Researcher: A glutamate sits at the end of a valine-rich strand in our target, a DUF1902 domain-containing protein from an unclassified Afifella. The binder is a nanobody, numbered sequentially along its chain.

Target: MTESSTHSIEITADWDPEARVWVAVSEDVPGLVVEARSVDTLVAEIEALIPQLLRANGHHSDAPAGIEYHLTAHVRSTLSAAA

Starting nanobody: QVQLQESGGGLVMTGGSLRLSCAVSGRTDSTFAVAWFRQAPGKEREFVSGMTWRTGYTYSADSVKDRFTISRDKTKNTVYLQMNSLKPEDTAVYYCAAAKLSRWVILNVEGLWDYWGQGTQVTVSS

Folding the sequences together gives this model.
Amino acid sequence: MTESSTHSIEITADWDPEARVWVAVSEDVPGLVVEARSVDTLVAEIEALIPQLLRANGHHSDAPAGIEYHLTAHVRSTLSAAA
Amino acid sequence: QVQLQESGGGLVMTGGSLRLSCAVSGRTDSTFAVAWFRQAPGKEREFVSGMTWRTGYTYSADSVKDRFTISRDKTKNTVYLQMNSLKPEDTAVYYCAAAKLSRWVILNVEGLWDYWGQGTQVTVSS
Repeated sequence: MTESSTHSIEITADWDPEARVWVAVSEDVPGLVVEARSVDTLVAEIEALIPQLLRANGHHSDAPAGIEYHLTAHVRSTLSAAA
Repeated sequence: QVQLQESGGGLVMTGGSLRLSCAVSGRTDSTFAVAWFRQAPGKEREFVSGMTWRTGYTYSADSVKDRFTISRDKTKNTVYLQMNSLKPEDTAVYYCAAAKLSRWVILNVEGLWDYWGQGTQVTVSS
């Protein structure tokens, strides 16, 4: 474990089968909710959003060299056992 | 254009309960999220609780998360705030707010809300 300079944002996404969208939230950005119909769109929204969040939170010239995010996506579903 | 109308405020004793309602009308199909904010006399307006309209994700301020519950009834286009175990420090004007045109929101950030109601007074007496 030689790398300790990562600045990571943990994002968890869950599929909402009734609304048919992914819902992404983060404990690292309390109150953030992102909704998207596909994982590709979700990733695009997250990557557009993070720089705006860093500016709004006062990250200036001494910001880290890069921002890493980890996206974990879950689908939970129930299948009929009577097949 | 979205219009918001709060109701259900009033005077209640410490330990009591109230349910606030926020009726959402107009172009409701573009509403992404709804939230409650409150402002006590001489204080800045603060976030209380919010939710996304379509998916029902909720987030509440730490000071109220064990006592207040936000919910919605899609058939009535109404958002509710159930307030239990009320304290004198909960005394404030409560505002409903709505955000449109977003695939994202930060529910507790005041500047992201497009529409605001006129507010309803909640007074908690000892």

How do they meet?

Modeller: That glutamate is the target's Glu35. The nanobody's CDR3 makes backbone hydrogen bonds with it and with the target's Val33 and Gly31, like an added strand, while CDR2 lies against the neighbouring surface. Every structure and outcome here is computed, not measured.

Researcher: In CDR2, Tyr59 rests on the target's Pro30 and Gly31. Is Tyr59Thr an improvement over the starting design?

Modeller: No, it's a predicted step backward. The mutant has no reliable docked position. A flat ring suits a proline-glycine turn, and threonine is probably too short to cover it.

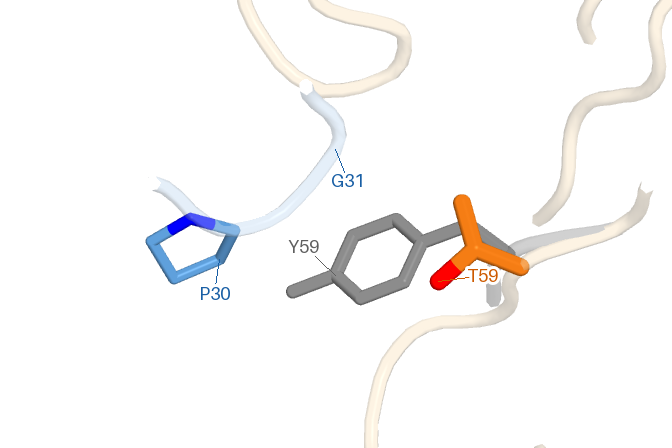
Tyr59Thr beside Pro30 and Gly31, with the old side chain gray, the new one orange and target residues blue. Throughout, dashed lines are the polar contacts of just the one model drawn; the text goes by what most predictions agree on, which may be fewer bonds.

Researcher: Trp104, in CDR3, touches the target's Val34 and Leu49. Is Trp104Arg better, worse or a tie?

Modeller: Worse, by prediction. The complex no longer settles into a clear arrangement, plausibly because a charged, flexible side chain suits this greasy patch poorly.

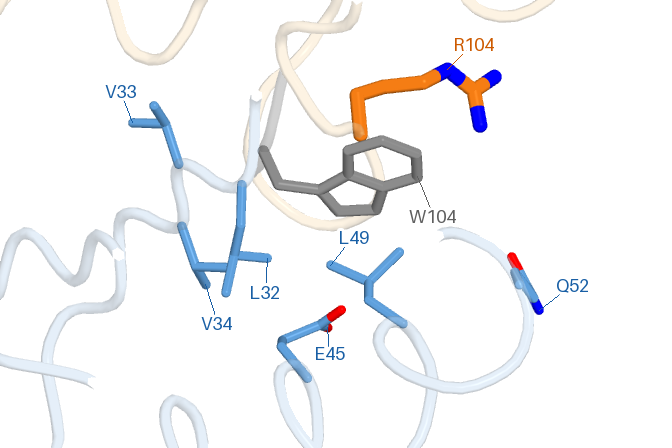
Trp104Arg with the target's Val34 and Leu49.

Researcher: Phe32, in CDR1, touches the target's Glu35. Thr55 hydrogen-bonds to that glutamate and also contacts the target's Asp16 and Val23, while Tyr59 covers the turn. Does Phe32Arg/Thr55Ile/Tyr59Trp bind more tightly?

Modeller: No, predicted binding is much weaker, and the docking is uncertain. Isoleucine lacks the hydroxyl that bonds to Glu35, but with three mutations together I can't assign the blame.

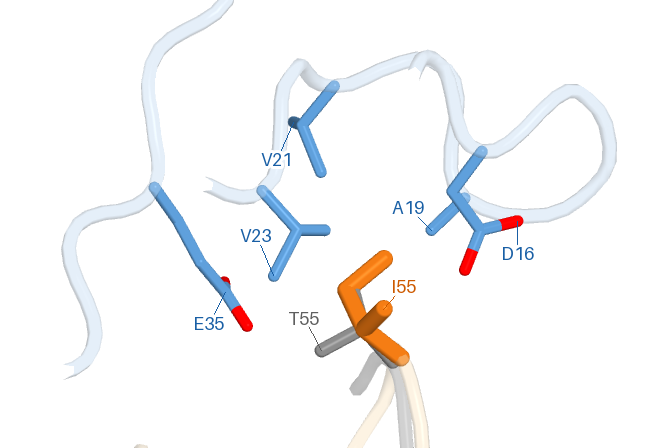
Thr55Ile, with the mutant laid onto the earlier pose, near the target's Asp16, Val23 and Glu35.

Researcher: Would you expect Trp104Tyr, another aromatic against the target's Val34 and Leu49, to help engagement?

Modeller: No, it should hinder it. Tyrosine keeps both contacts, the binder's Arg54 gains a hydrogen bond to the target's Ala19 backbone, and Leu101 replaces Phe32 against Glu35. Those contacts don't explain the loss, though tryptophan's larger ring may fill the space better.

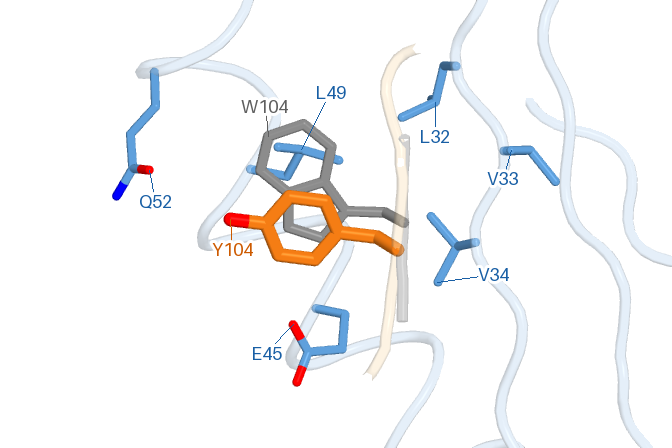
Trp104Tyr with the target's Val34 and Leu49.

Researcher: Val105 pairs its backbone with the target's Val33. Would you keep Val105Leu or drop it?

Modeller: Keep it; predicted binding improves, making it the best design so far. The backbone bond persists, the binder's Arg54 now touches the target's Val21, and Leu101 takes over from Phe32 at Glu35. Leucine adds no contact itself, so it may help by adjusting how the loops sit.

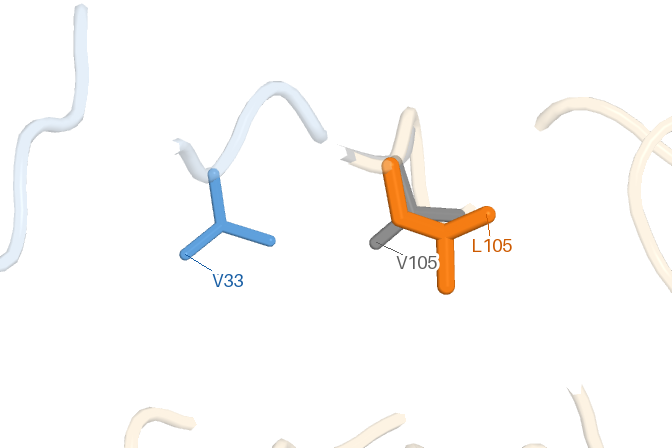
Val105Leu opposite the target's Val33.

Researcher: Is Trp104Asn, again at the target's Val34 and Leu49, an improvement over the best design so far?

Modeller: No, it's a modelled setback. Asparagine keeps Val34 and hydrogen-bonds to the Glu35 backbone, but loses Leu49. The binder's Arg103 loses its backbone bond to Glu35, and Phe32 returns as Leu101 and Arg54 give up contacts. A polar bond seems a poor substitute for tryptophan's hydrophobic bulk.

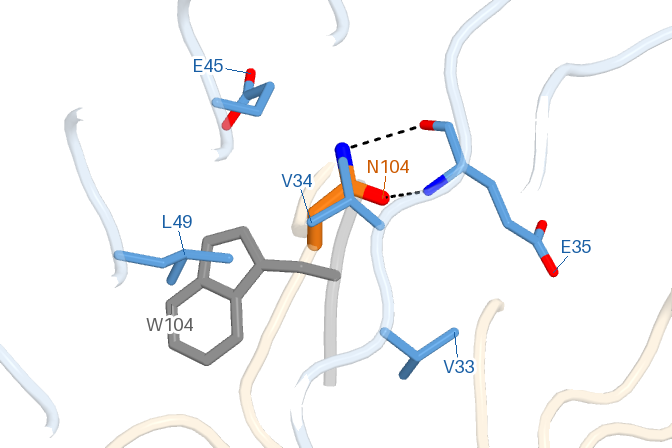
Trp104Asn with the target's Val34, Glu35 and Leu49.

Researcher: Tyr57, in CDR2, lies on the target's Val25 and Val33. How would you tag Tyr57Ile?

Modeller: A predicted tie, so Tyr57 stays. Isoleucine touches the target's Val23 instead, apparently trading one hydrophobic contact for another.

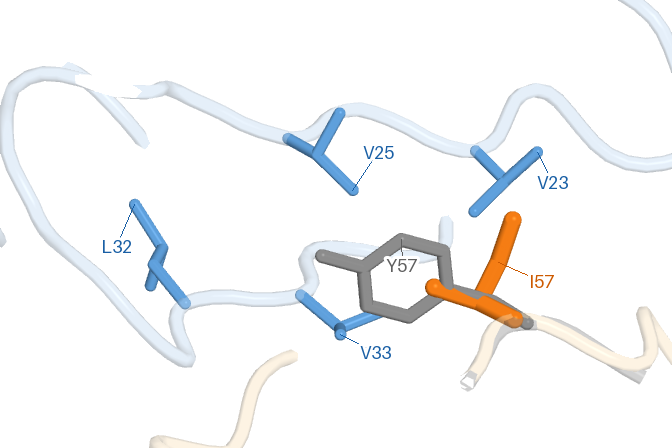
Tyr57Ile with the target's Val23, Val25 and Val33.

Researcher: Thr52, also in CDR2, touches the target's Val33. Does Thr52Ile tighten binding?

Modeller: No, computed binding is far weaker. Isoleucine still touches Val33, but the binder's Thr55 loses its hydrogen bond to Glu35, and Arg54 leaves Val21. Extra bulk or the missing hydroxyl may unsettle the loop.

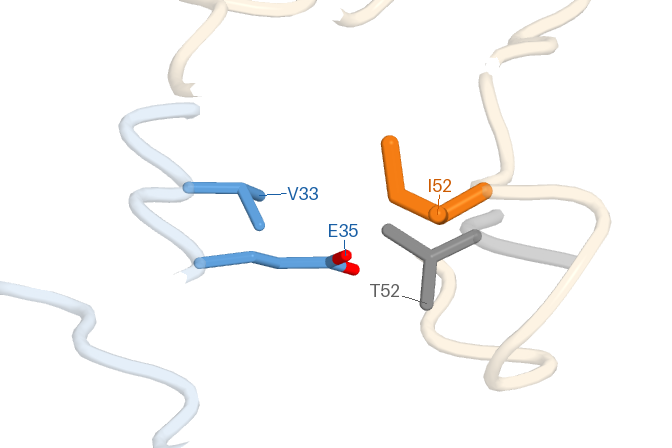
Thr52Ile with the target's Val33 and Glu35.

Researcher: Thr52 touches the target's Val33, Leu105 pairs with its backbone, and Leu107 touches Val33 and Gly31 while bonding to the Gly31 backbone. Should Thr52Ile/Leu105Pro/Leu107Phe help?

Modeller: No, it should hinder engagement severely, and no dependable pose emerges. Proline has no backbone NH to donate for strand pairing, but Thr52Ile is already damaging alone, so the other mutations' shares are unknown.

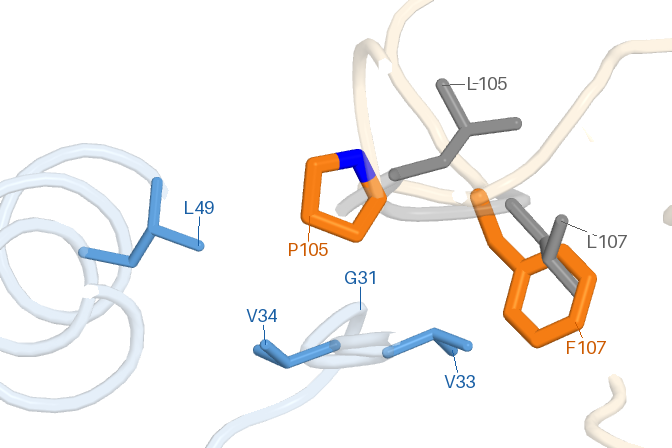
Leu105Pro and Leu107Phe near the target's Gly31 and Val33.

Researcher: Arg103 bonds to the target's Glu35 backbone and forms a salt bridge with its Glu45. Keep or drop Arg103Gly?

Modeller: Keep it; modelled binding improves, and it joins Val105Leu in the best design so far. Glycine gives up Glu45 but retains the backbone bond, and the binder's Thr55 gains packing against Glu35. The salt bridge appears dispensable, and glycine's flexibility may ease the pairing.

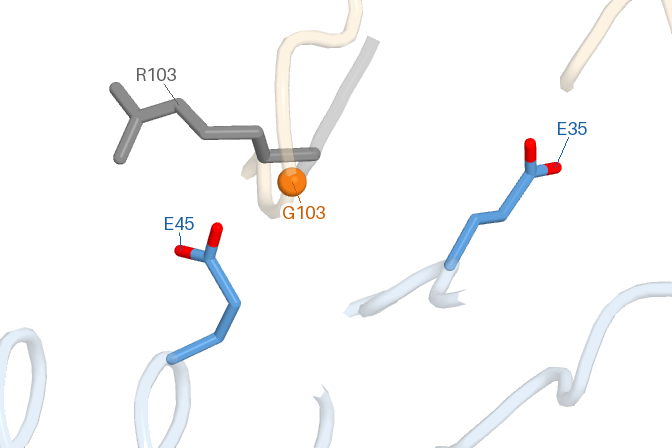
Arg103Gly with the target's Glu35 and Glu45.

Researcher: Leu107 bonds to the target's Gly31 backbone and sits against Gly31 and Val33. Is Leu107Tyr an improvement?

Modeller: No, it's a large step backward in the prediction. Tyrosine touches and hydrogen-bonds to the target's Asn57, losing all of leucine's contacts. The ring probably cannot fit where leucine does, which would pull this end of the strand out of line.

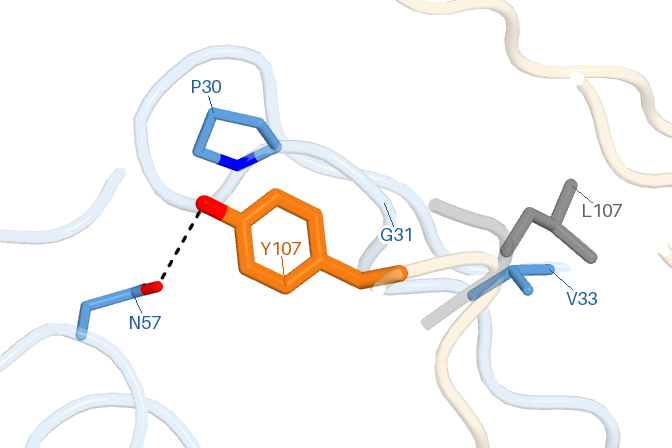
Leu107Tyr with the target's Gly31, Val33 and Asn57.

Researcher: Ile106 contacts the target's Gly31, Leu32 and Leu53. Is Ile106Leu better, worse or a tie?

Modeller: A computed tie, so it isn't carried forward here. Leucine drops Gly31 but keeps both target leucines, suggesting that either shape serves this hydrophobic spot.

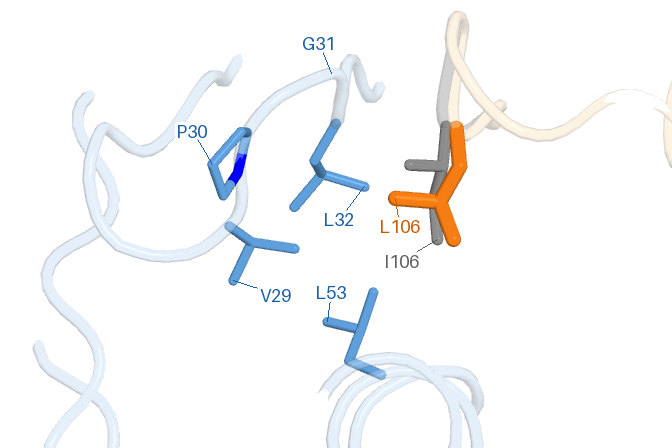
Ile106Leu with the target's Gly31, Leu32 and Leu53.

Researcher: Thr55 touches the target's Asp16, Val23 and Glu35 and hydrogen-bonds to the last. Ile106 has the contacts just described, and Leu112, in CDR3, has no lasting ones. Does Thr55Ser/Ile106Leu/Leu112Glu bind more tightly?

Modeller: Yes, it's predicted to, and all three enter the best design so far. Serine keeps only the Glu35 hydrogen bond, Leu106 holds Leu32 and Leu53, and Glu112 stays clear of the target. The binder's Tyr57 gains Val23 and Asn108 bonds to the Pro30 backbone, while Arg54 loses a salt bridge with Glu35. Ile106Leu ties alone, which points toward the other mutations or the combination, without isolating a cause.

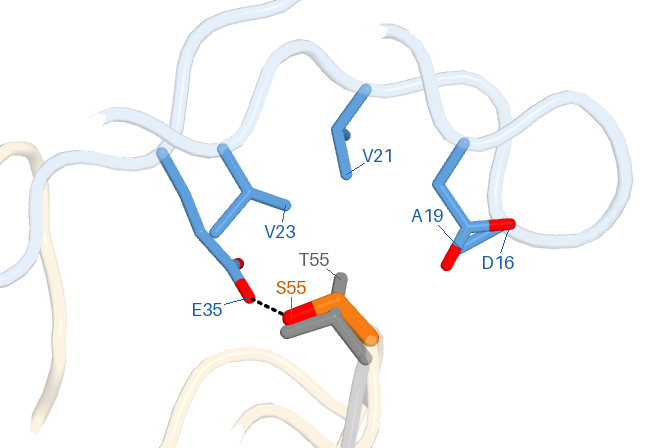
Thr55Ser with the target's Asp16, Val23 and Glu35.

Researcher: Leu101, in CDR3, leans on the target's Glu35. Would you expect Leu101Lys to help?

Modeller: No, it should hinder engagement badly. Despite its opposite charge, lysine makes no stable target contact, and the binder's Phe32 moves back against Glu35. Leucine probably provides snug packing that a mobile, water-seeking side chain cannot.

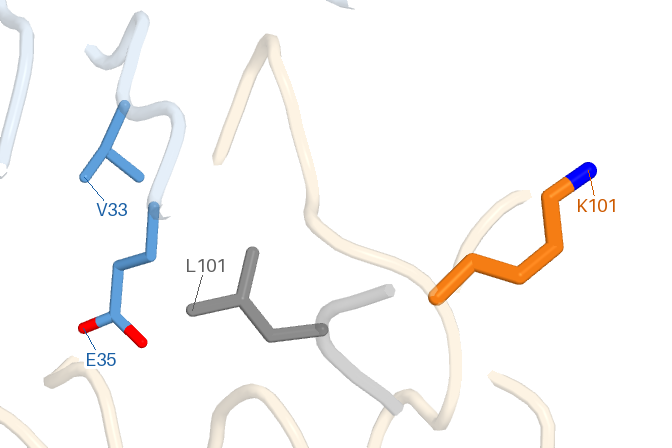
Leu101Lys near the target's Val33 and Glu35.

Researcher: Asn108 hydrogen-bonds to the target's Pro30 backbone. Would you keep Asn108Asp?

Modeller: Drop it; predicted binding suffers. Aspartate only grazes Pro30 and Gly31. Asparagine's amide can donate a hydrogen to a backbone carbonyl and a carboxylate cannot, which likely explains the loss.

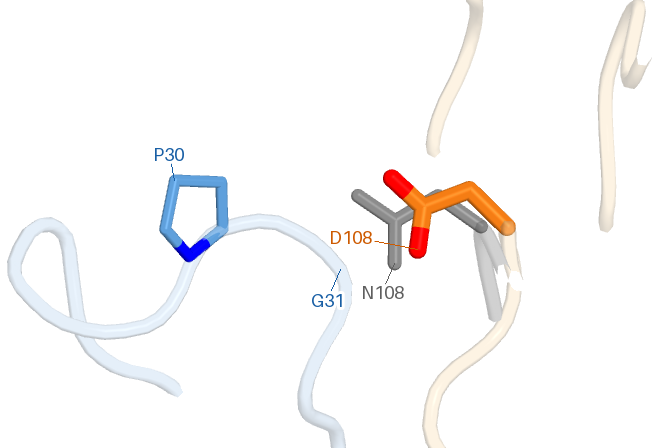
Asn108Asp beside the target's Pro30 and Gly31.

Researcher: Tyr57 now spans the target's Val23, Val25 and Val33. Does Tyr57Phe improve on the best design so far?

Modeller: No, it's predicted to be on par, and tyrosine stays. Phenylalanine touches the same valines, so the hydroxyl seems to add little. As with isoleucine, hydrophobic cover appears sufficient.

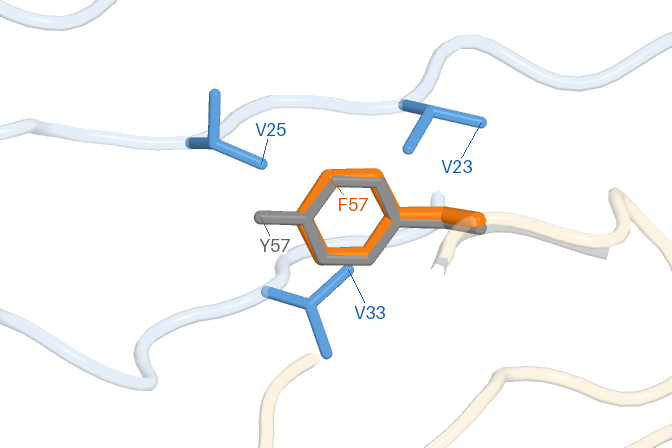
Tyr57Phe over the target's Val23, Val25 and Val33.

Researcher: Thr52 and Leu105 still meet the target's Val33, and Trp104 now touches its Leu32, Val34, Leu49 and Gln52. How would you tag Thr52Tyr/Trp104Leu/Leu105Tyr?

Modeller: Far worse in the model, with no trustworthy placement on the target. Enlarging two residues near Val33 could crowd the strand, while leucine would cover less than tryptophan, but these effects can't be separated.

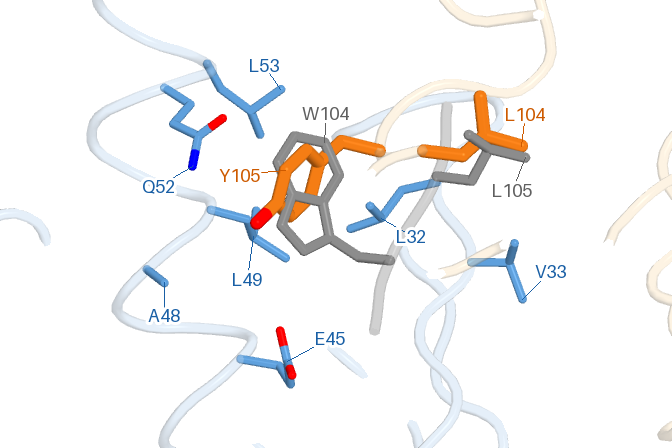
Trp104Leu and Leu105Tyr, with the mutant laid onto the earlier pose, near the target's Leu32, Val33, Leu49 and Gln52.

Researcher: Tyr59 still lies on the target's Pro30 and Gly31. Does Tyr59Val bind more tightly?

Modeller: No, binding is predicted to be much weaker. Valine holds no consistent contact with the target. Like threonine, it seems too short to reach the turn, so hydrophobicity alone isn't enough.

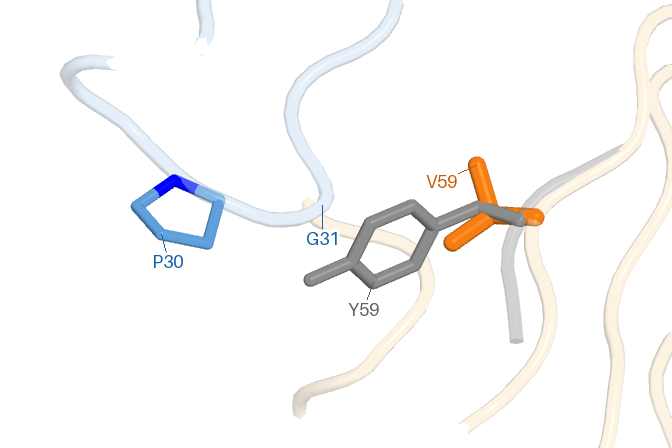
Tyr59Val near the target's Pro30 and Gly31.

Researcher: Which design is best overall?

Modeller: The one carrying Thr55Ser/Arg103Gly/Val105Leu/Ile106Leu/Leu112Glu. It has a confidently modelled interface and is predicted to bind far better than the start.

Final nanobody: QVQLQESGGGLVMTGGSLRLSCAVSGRTDSTFAVAWFRQAPGKEREFVSGMTWRSGYTYSADSVKDRFTISRDKTKNTVYLQMNSLKPEDTAVYYCAAAKLSGWLLLNVEGEWDYWGQGTQVTVSS

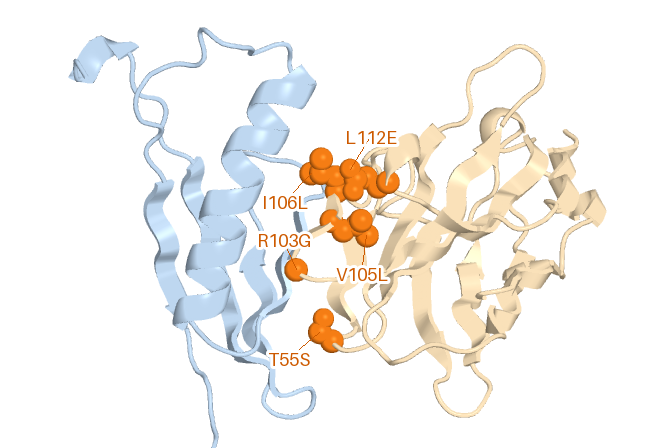
The final complex, with the target pale blue, the binder pale orange and side chains differing from the start as orange spheres.

Researcher: What does this target want from a binder?

Modeller: The predictions favor a CDR3 strand whose positions 103, 105 and 107 pair with the target's Glu35, Val33 and Gly31 backbone. Glycine suits 103, and leucine suits 105 and 107. Between them, the binder does best with tryptophan at 104, against the target's Val34 and Leu49, and leucine or isoleucine at 106, against its Leu32 and Leu53.

Around that strand, they favor leucine at 101 and a small hydroxyl-bearing residue at 55 for the target's Glu35, threonine at 52, and a hydrophobic side chain at 57 over the valines. The target's Pro30 turn is best met by tyrosine at 59 and a hydrogen-bond donor at 108.

They argue against shortening 59, enlarging 52 or 107, replacing Trp104, or putting charge at 101 or 108. Here, backbone pairing and close hydrophobic fit appear to count for more than salt bridges.